Researcher: The target is a Bet v1-like protein from leotiomyceta fungi, and the site lies mostly on its beta strands.

Its sequence is: MSLLTVESHITIDKPASEVFNFISTPSNWAGLHPGSARIIGEGITSSAVVGTRFIEVIDDGHRPVFDAHWVITRSVKDEFFQFQFPSDFAHGPFQEIVITYNITAKGEASTAFTRRMVSWVRPGADTSELAAFSENDMHNKYVAGVKARLEAK

The starting design, a 78-residue minibinder, is: MRRRKFTEEEREDAEELIEVLEELIEAVESAEIDEEEREGWLYPLRARVEELRNEVDIMIGEDLRLINEAFSFLDRAR

Backbone model:
Amino acid sequence: MSLLTVESHITIDKPASEVFNFISTPSNWAGLHPGSARIIGEGITSSAVVGTRFIEVIDDGHRPVFDAHWVITRSVKDEFFQFQFPSDFAHGPFQEIVITYNITAKGEASTAFTRRMVSWVRPGADTSELAAFSENDMHNKYVAGVKARLEAK
Amino acid sequence: MRRRKFTEEEREDAEELIEVLEELIEAVESAEIDEEEREGWLYPLRARVEELRNEVDIMIGEDLRLINEAFSFLDRAR
């Protein structure tokens, strides 16, 4: 099996435009889950345009520091934001990762937010490691972090 | 774009992609959306299934983006 999908959903008590503006700005991602230490690049302190490239430094204190290289591949204001890791992982089970932020207004101050990761797994990856990754609560903690940050404003 | 015969591993990978793409096609066919929007999704999804069945190379980055975009569209259409 090569295709792996993980998705997390949450309702955020903010307008869709505020959710989109927050999550489409990569500099806001630092600290949303335990390992997202910092974001390095240009064009990342406002809503990033398609083609913007940047690095998310993953440092959870338990594993070697990892630099995730992202490129923004699609953006539809207040609805959809997509980014991709375009190079092979040297140390991970994943050959390619595409992440989308899907945003749906449920009212003037209520938004459904989905983070969906669709990835291609390297041949020979450990099946139990992939299952553990898929069941890891970090995915849900990420979207909860987005909600917390936005609702604290 | 070169056409070559898939290895057994590539054929298995292509079938996995086809299964997901066909699920997306069925969902788009039954969605409560207008016909122009429906055809706008059905055309690229069906074309990609046909390409994979004809052993056109797997394009991992593009295939994952197509899958994610179709899923996201369906979530918004609900």

How do they meet?

Modeller: The binder lays helix 3 across the strands, while helix 1 sits by the target's N-terminus and Trp120. All structures and binding effects here are computational predictions, with no laboratory measurement behind them. Each candidate changes binder residues and is compared with the parent sequence, the best design so far.

Researcher: What happens with glutamine in place of Glu16 and threonine in place of Arg65?

Modeller: The pair is predicted to diminish binding, and no reliable pose emerges. In the parent sequence, Glu16 in helix 1 hydrogen-bonds to the target's backbone at Ser2 and Leu3. Arg65 in helix 3 lies across the target's Thr73, Gln82, Gln84 and Val98. Threonine probably lacks that reach, but the two effects cannot be separated.

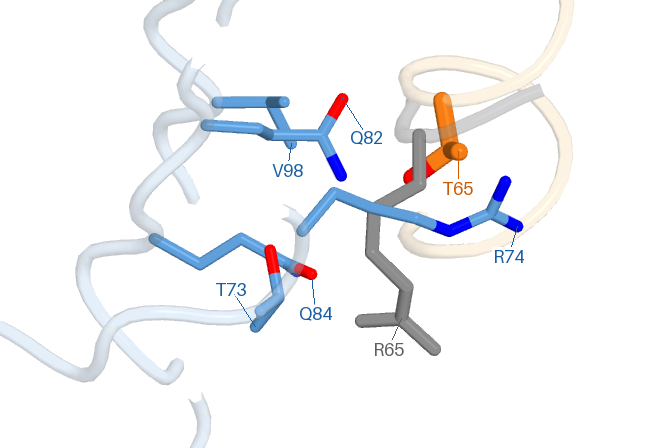
Threonine in place of Arg65 near the target's Thr73, Gln82, Gln84 and Val98, with the old side chain gray, the new one orange and target residues blue. The close-ups each come from a single predicted structure, whose polar contacts are dashed; the text goes by what most predictions agree on, which may be fewer bonds.

Researcher: And proline in place of Glu69?

Modeller: That is predicted to diminish binding sharply. Glu69 forms a salt bridge with the target's Arg74 and a hydrogen bond with its Gln82. Proline can make neither and probably disrupts helix 3, which would explain why the placement becomes uncertain.

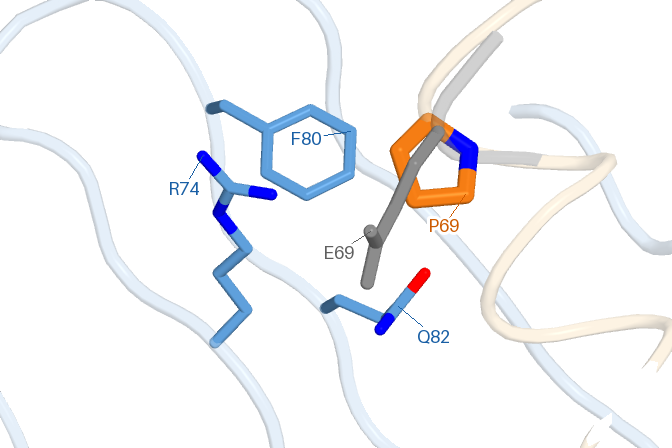
Proline in place of Glu69, overlaid on the parent pose, by the target's Arg74, Phe80 and Gln82.

Researcher: What about tyrosine in place of Asp13 with alanine in place of Asp75?

Modeller: Predicted binding diminishes, without a dependable pose. Asp13 in helix 1 touches the target's Ser2 and Trp120, and Asp75 in helix 3 pairs with its Arg116. Tyrosine's bulk, the loss of that charge pair, or both could be responsible.

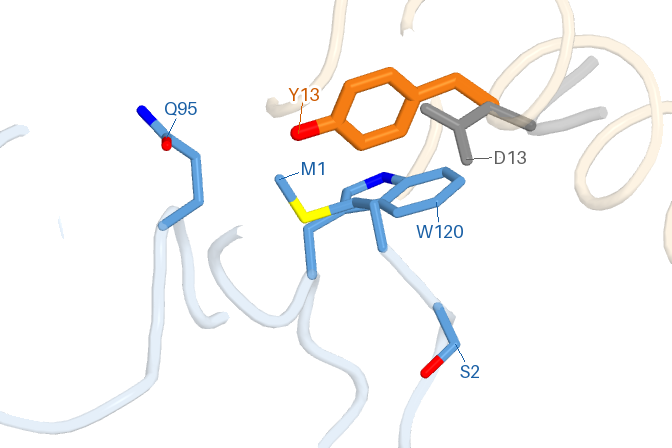
Tyrosine in place of Asp13 near the target's Ser2 and Trp120.

Researcher: How does aspartate in place of Glu69 fare?

Modeller: It is predicted to boost binding, and joins the parent sequence. The shorter acid gives up packing, including against the target's Phe80, but keeps the bonds to Arg74 and Gln82. The binder's Asn68 gains a hydrogen bond to the target's Arg116 backbone, and its Arg76 trades one with the target's Asn102 for bonds to Ile103 and Thr104. Perhaps helix 3 settles more comfortably.

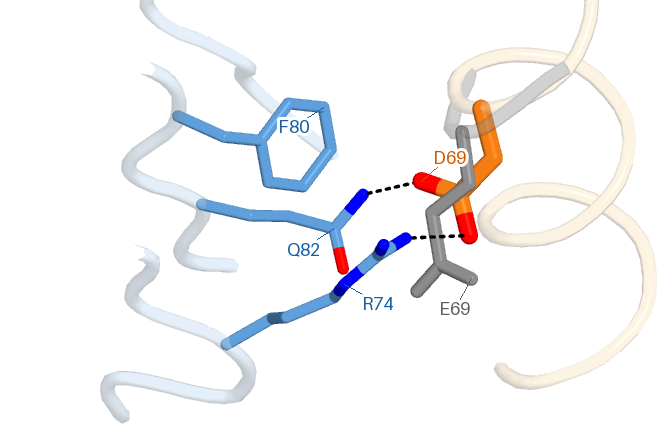
Aspartate in place of Glu69 by the target's Arg74, Phe80 and Gln82.

Researcher: And glutamate in place of Asp75?

Modeller: The predictions show a boost in binding, so this is carried forward. Aspartate pairs with the target's Arg116 but sits near its negatively charged Glu7. Glutamate keeps the salt bridge, avoids that close approach and adds hydrogen bonds to the target's Asn102 and Thr114. The extra carbon seems to put the charge in better surroundings.

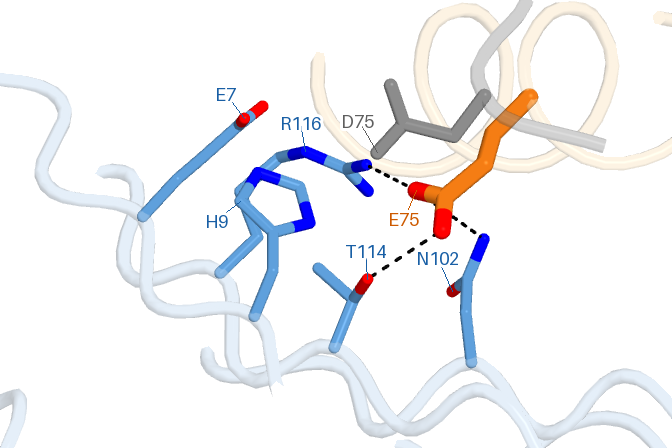
Glutamate in place of Asp75 among the target's Glu7, Asn102, Thr114 and Arg116.

Researcher: What does tryptophan in place of Arg76 do?

Modeller: It is predicted to diminish binding. Arg76, near the end of helix 3, forms a salt bridge with the target's Glu79 and hydrogen-bonds to its Thr104 and Ile103 backbone. Tryptophan finds no lasting contact, suggesting that this polar patch suits a flexible donor better than a rigid ring.

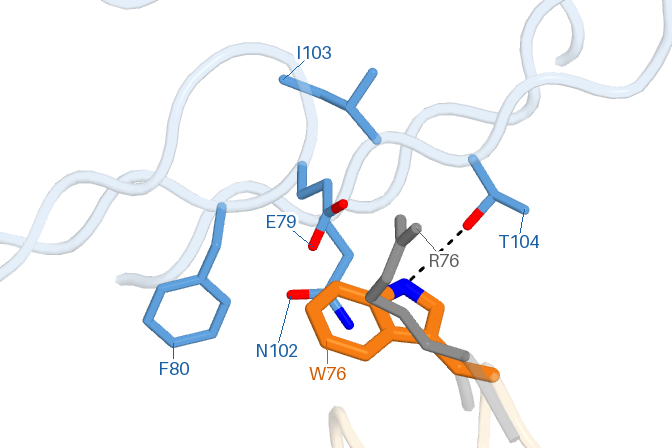
Tryptophan in place of Arg76 near the target's Glu79, Ile103 and Thr104.

Researcher: What about alanine in place of Arg65?

Modeller: Binding is predicted to diminish greatly. Alanine only grazes the target's Gln82, Gln84 and Val98, losing arginine's broad packing and its hydrogen bond to Gln84. The binder's Asp13 and Arg76 also lose bonds to the target, so the long side chain may steady the whole interface.

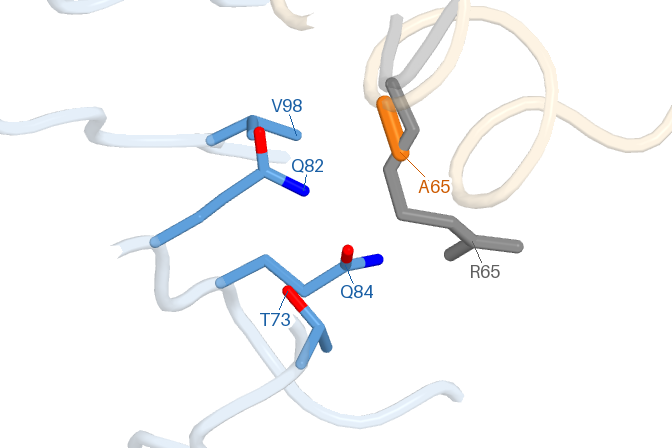
Alanine in place of Arg65 by the target's Thr73, Gln82, Gln84 and Val98.

Researcher: And valine in place of Leu64?

Modeller: This is predicted to diminish binding heavily. Leu64, in helix 3, nestles into a largely hydrophobic patch around the target's Val98, Val118 and Trp120. Valine still touches those but misses Leu3 and Ser119, and the binder's Asn68 loses its hold on the target's Arg116. Hydrophobicity apparently needs leucine's reach too.

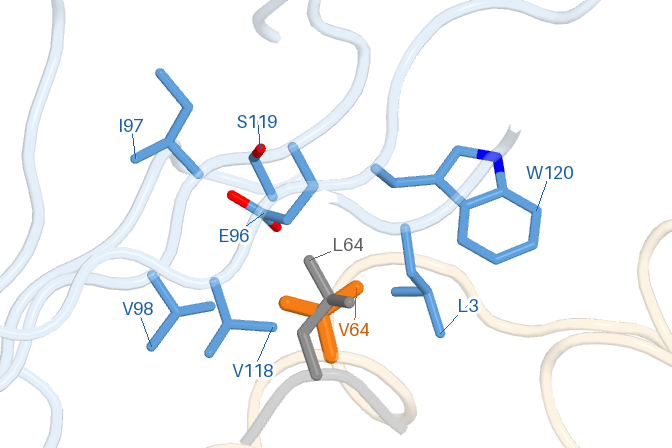
Valine in place of Leu64 among the target's Leu3, Val98, Val118 and Trp120.

Researcher: How about tyrosine in place of Asn68?

Modeller: The candidate is predicted to diminish binding severely, and its pose is unresolved. Asn68 sits mid-interface on helix 3, hydrogen-bonding to the target's Val98 backbone, Thr100 and Arg116. A large ring probably cannot fit between helix and strands.

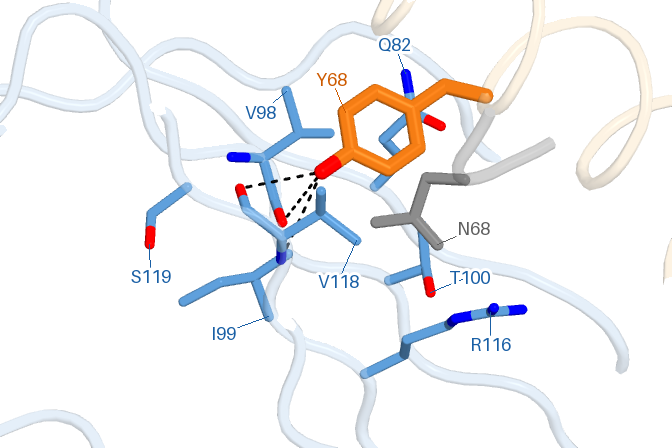
Tyrosine in place of Asn68 near the target's Val98, Thr100 and Arg116.

Researcher: What about serine in place of Asn68 with lysine in place of Arg76?

Modeller: Together they are predicted to boost binding, and both enter the parent sequence. Serine gives up asparagine's packing and its bond to the target's Val98, but still hydrogen-bonds to Thr100 and Arg116. Lysine loses the salt bridge to the target's Glu79, keeps the Ile103 and Thr104 bonds and rests against Phe80. Neither change can be credited separately.

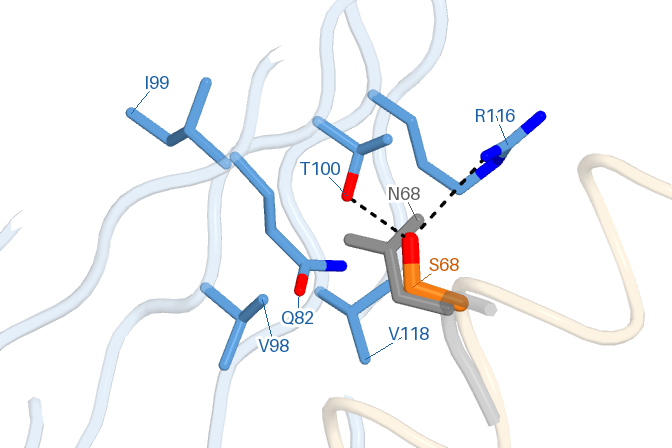
Serine in place of Asn68 near the target's Val98, Thr100 and Arg116.

Researcher: And alanine in place of Gly61?

Modeller: It is predicted to diminish binding steeply, leaving no trustworthy pose. Gly61, in helix 3, just brushes the target's Gln84, Glu96 and Val98. Even a methyl group may hinder the helix's close approach.

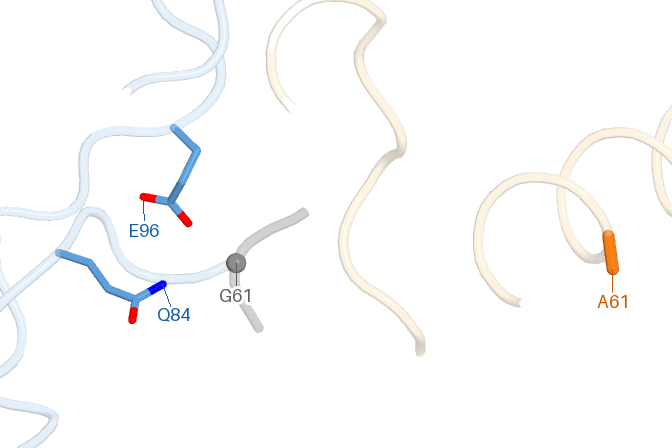
Alanine in place of Gly61, overlaid on the parent pose, near the target's Gln84 and Glu96.

Researcher: What if alanine in place of Gly61 comes with histidine in place of Phe71?

Modeller: Predicted binding is much diminished, and the placement is uncertain. Phe71 in helix 3 leans on the target's Arg116, which the more polar histidine might do less well. But the alanine alone causes a large drop, so histidine's effect is unknown.

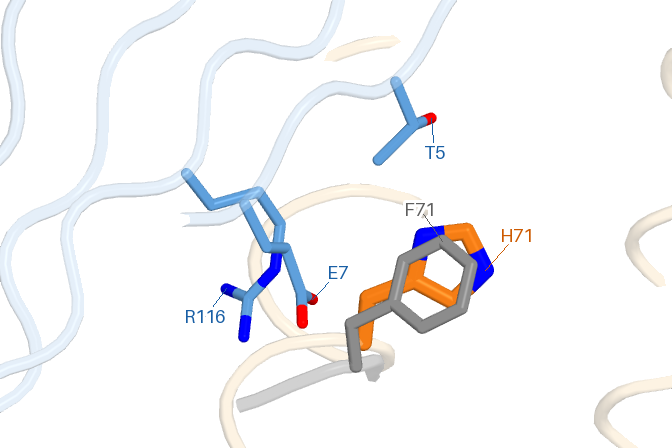
Histidine in place of Phe71, overlaid on the parent pose, near the target's Thr5, Glu7 and Arg116.

Researcher: How do threonine in place of Glu9 and alanine in place of Asp13 fare?

Modeller: They are predicted to diminish binding greatly, with no settled pose. In helix 1, Glu9 only skims the target's Pro123, while Asp13 rests against its Trp120. Losing that packing could matter, as could removing two negative charges.

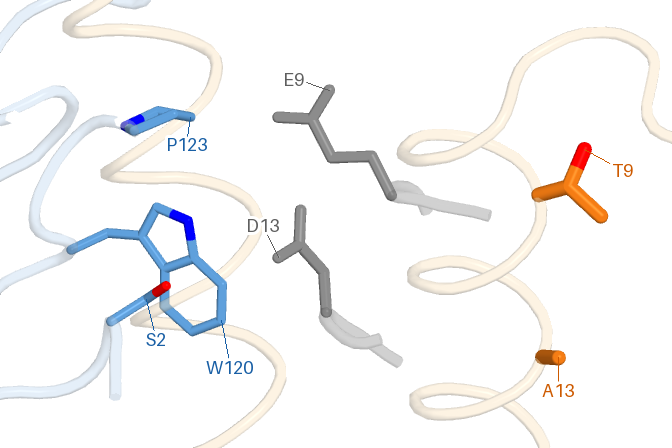
Threonine in place of Glu9 and alanine in place of Asp13, overlaid on the parent pose, near the target's Ser2, Trp120 and Pro123.

Researcher: And alanine in place of Gly40?

Modeller: That is predicted to leave binding about the same, so the parent sequence stays. Neither residue makes sustained contact with the target from this position in helix 2.

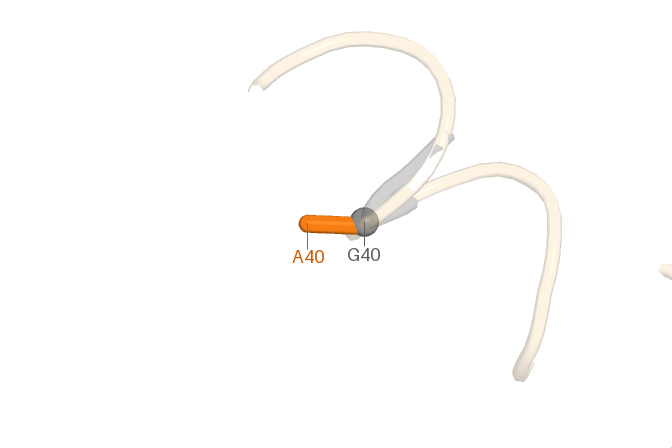
Alanine in place of Gly40, with no target residue close enough to draw.

Researcher: What about proline in place of Ile58 with alanine in place of Gly61?

Modeller: The combination is predicted to diminish binding sharply. Position 58, in a loop, has no regular target contact before or after. Ala61 gains a hydrogen bond from its backbone to the target's Gln84, but the binder's Ser68 loses one to the target's Arg116. The alanine could account for the drop, leaving proline's share unclear.

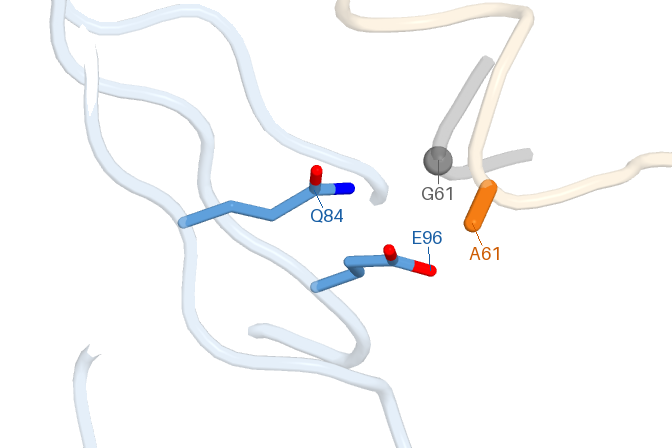
Alanine in place of Gly61 near the target's Gln84 and Glu96.

Researcher: And glutamate in place of Asp13 with alanine in place of Lys76?

Modeller: Expect greatly diminished binding. Glu13 still rests on the target's Trp120, but Ala76 loses lysine's contacts with the target's Phe80, Ile103 and Thr104. The binder's Glu16, Ser68 and Glu75 each lose a hydrogen bond too. Losing lysine is a plausible cause, though the glutamate may contribute.

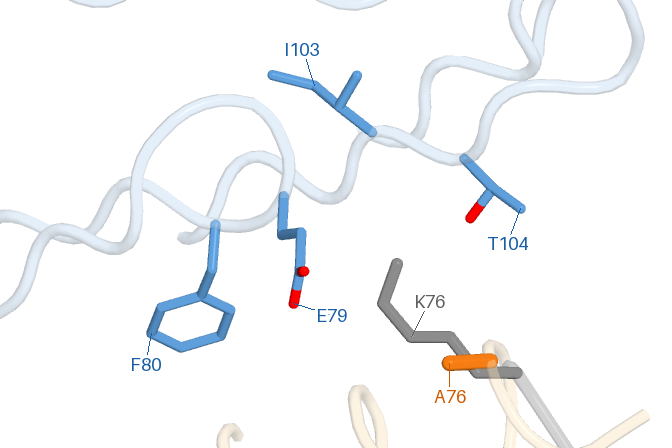
Alanine in place of Lys76 near the target's Phe80, Ile103 and Thr104.

Researcher: What does asparagine in place of Asp63 do?

Modeller: It is predicted to diminish binding drastically, and no convincing pose remains. Asp63, in helix 3, has no persistent target contact, so the contacts do not explain this. Its charge might support the binder's own fold.

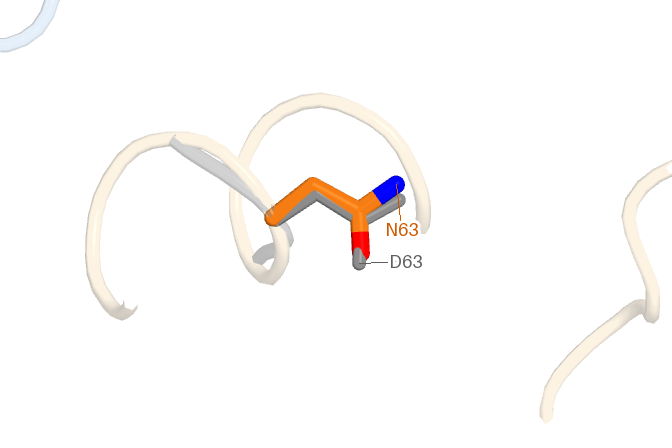
Asparagine in place of Asp63, with no target residue close enough to draw.

Researcher: And alanine in place of Val20?

Modeller: Predicted binding diminishes by a wide margin. Val20 presses against the target's Leu3, which alanine hardly reaches. The binder's Glu16 loses its bond to that leucine's backbone, and its Arg65 and Ser68 also lose contacts. This small hydrophobic contact seems to anchor helix 1.

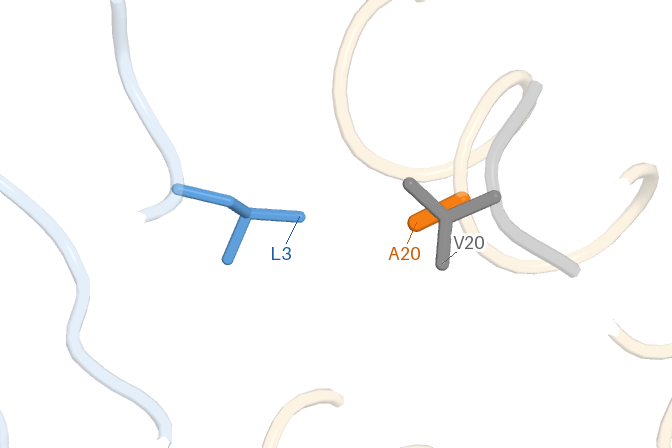
Alanine in place of Val20 beside the target's Leu3.

Researcher: Which design is best overall?

Modeller: The one with serine in place of Asn68, aspartate in place of Glu69, glutamate in place of Asp75 and lysine in place of Arg76. It is predicted to boost binding greatly over the start, with a confidently modelled interface.

Its sequence is: MRRRKFTEEEREDAEELIEVLEELIEAVESAEIDEEEREGWLYPLRARVEELRNEVDIMIGEDLRLISDAFSFLEKAR

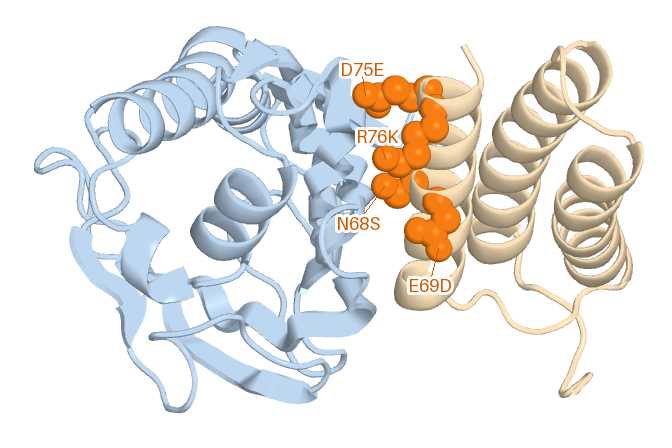
The final complex, with the target pale blue, the binder pale orange and side chains that differ from the start as orange spheres.

Researcher: So what does this target want from a binder?

Modeller: The predictions favor well-fitted hydrophobic side chains around the target's Leu3 and Trp120, notably the binder's Leu64 and Val20, supported by Leu17 and Ile60. Along helix 3, they favor glycine at 61, a long arginine at 65 and a small hydrogen-bonding residue at 68. They also favor a short acid at 69 for the target's Arg74, a longer acid at 75 for its Arg116, and a flexible basic residue at 76 for its Ile103 backbone and Thr104.

They disfavor shrinking binder positions 20, 64 or 65, enlarging 61, putting big rings at 68 or 76, placing proline at 69 and neutralizing Asp63. Keeping the binder's Asp13, Glu16 and Phe71 is prudent, though the evidence there comes only from paired changes.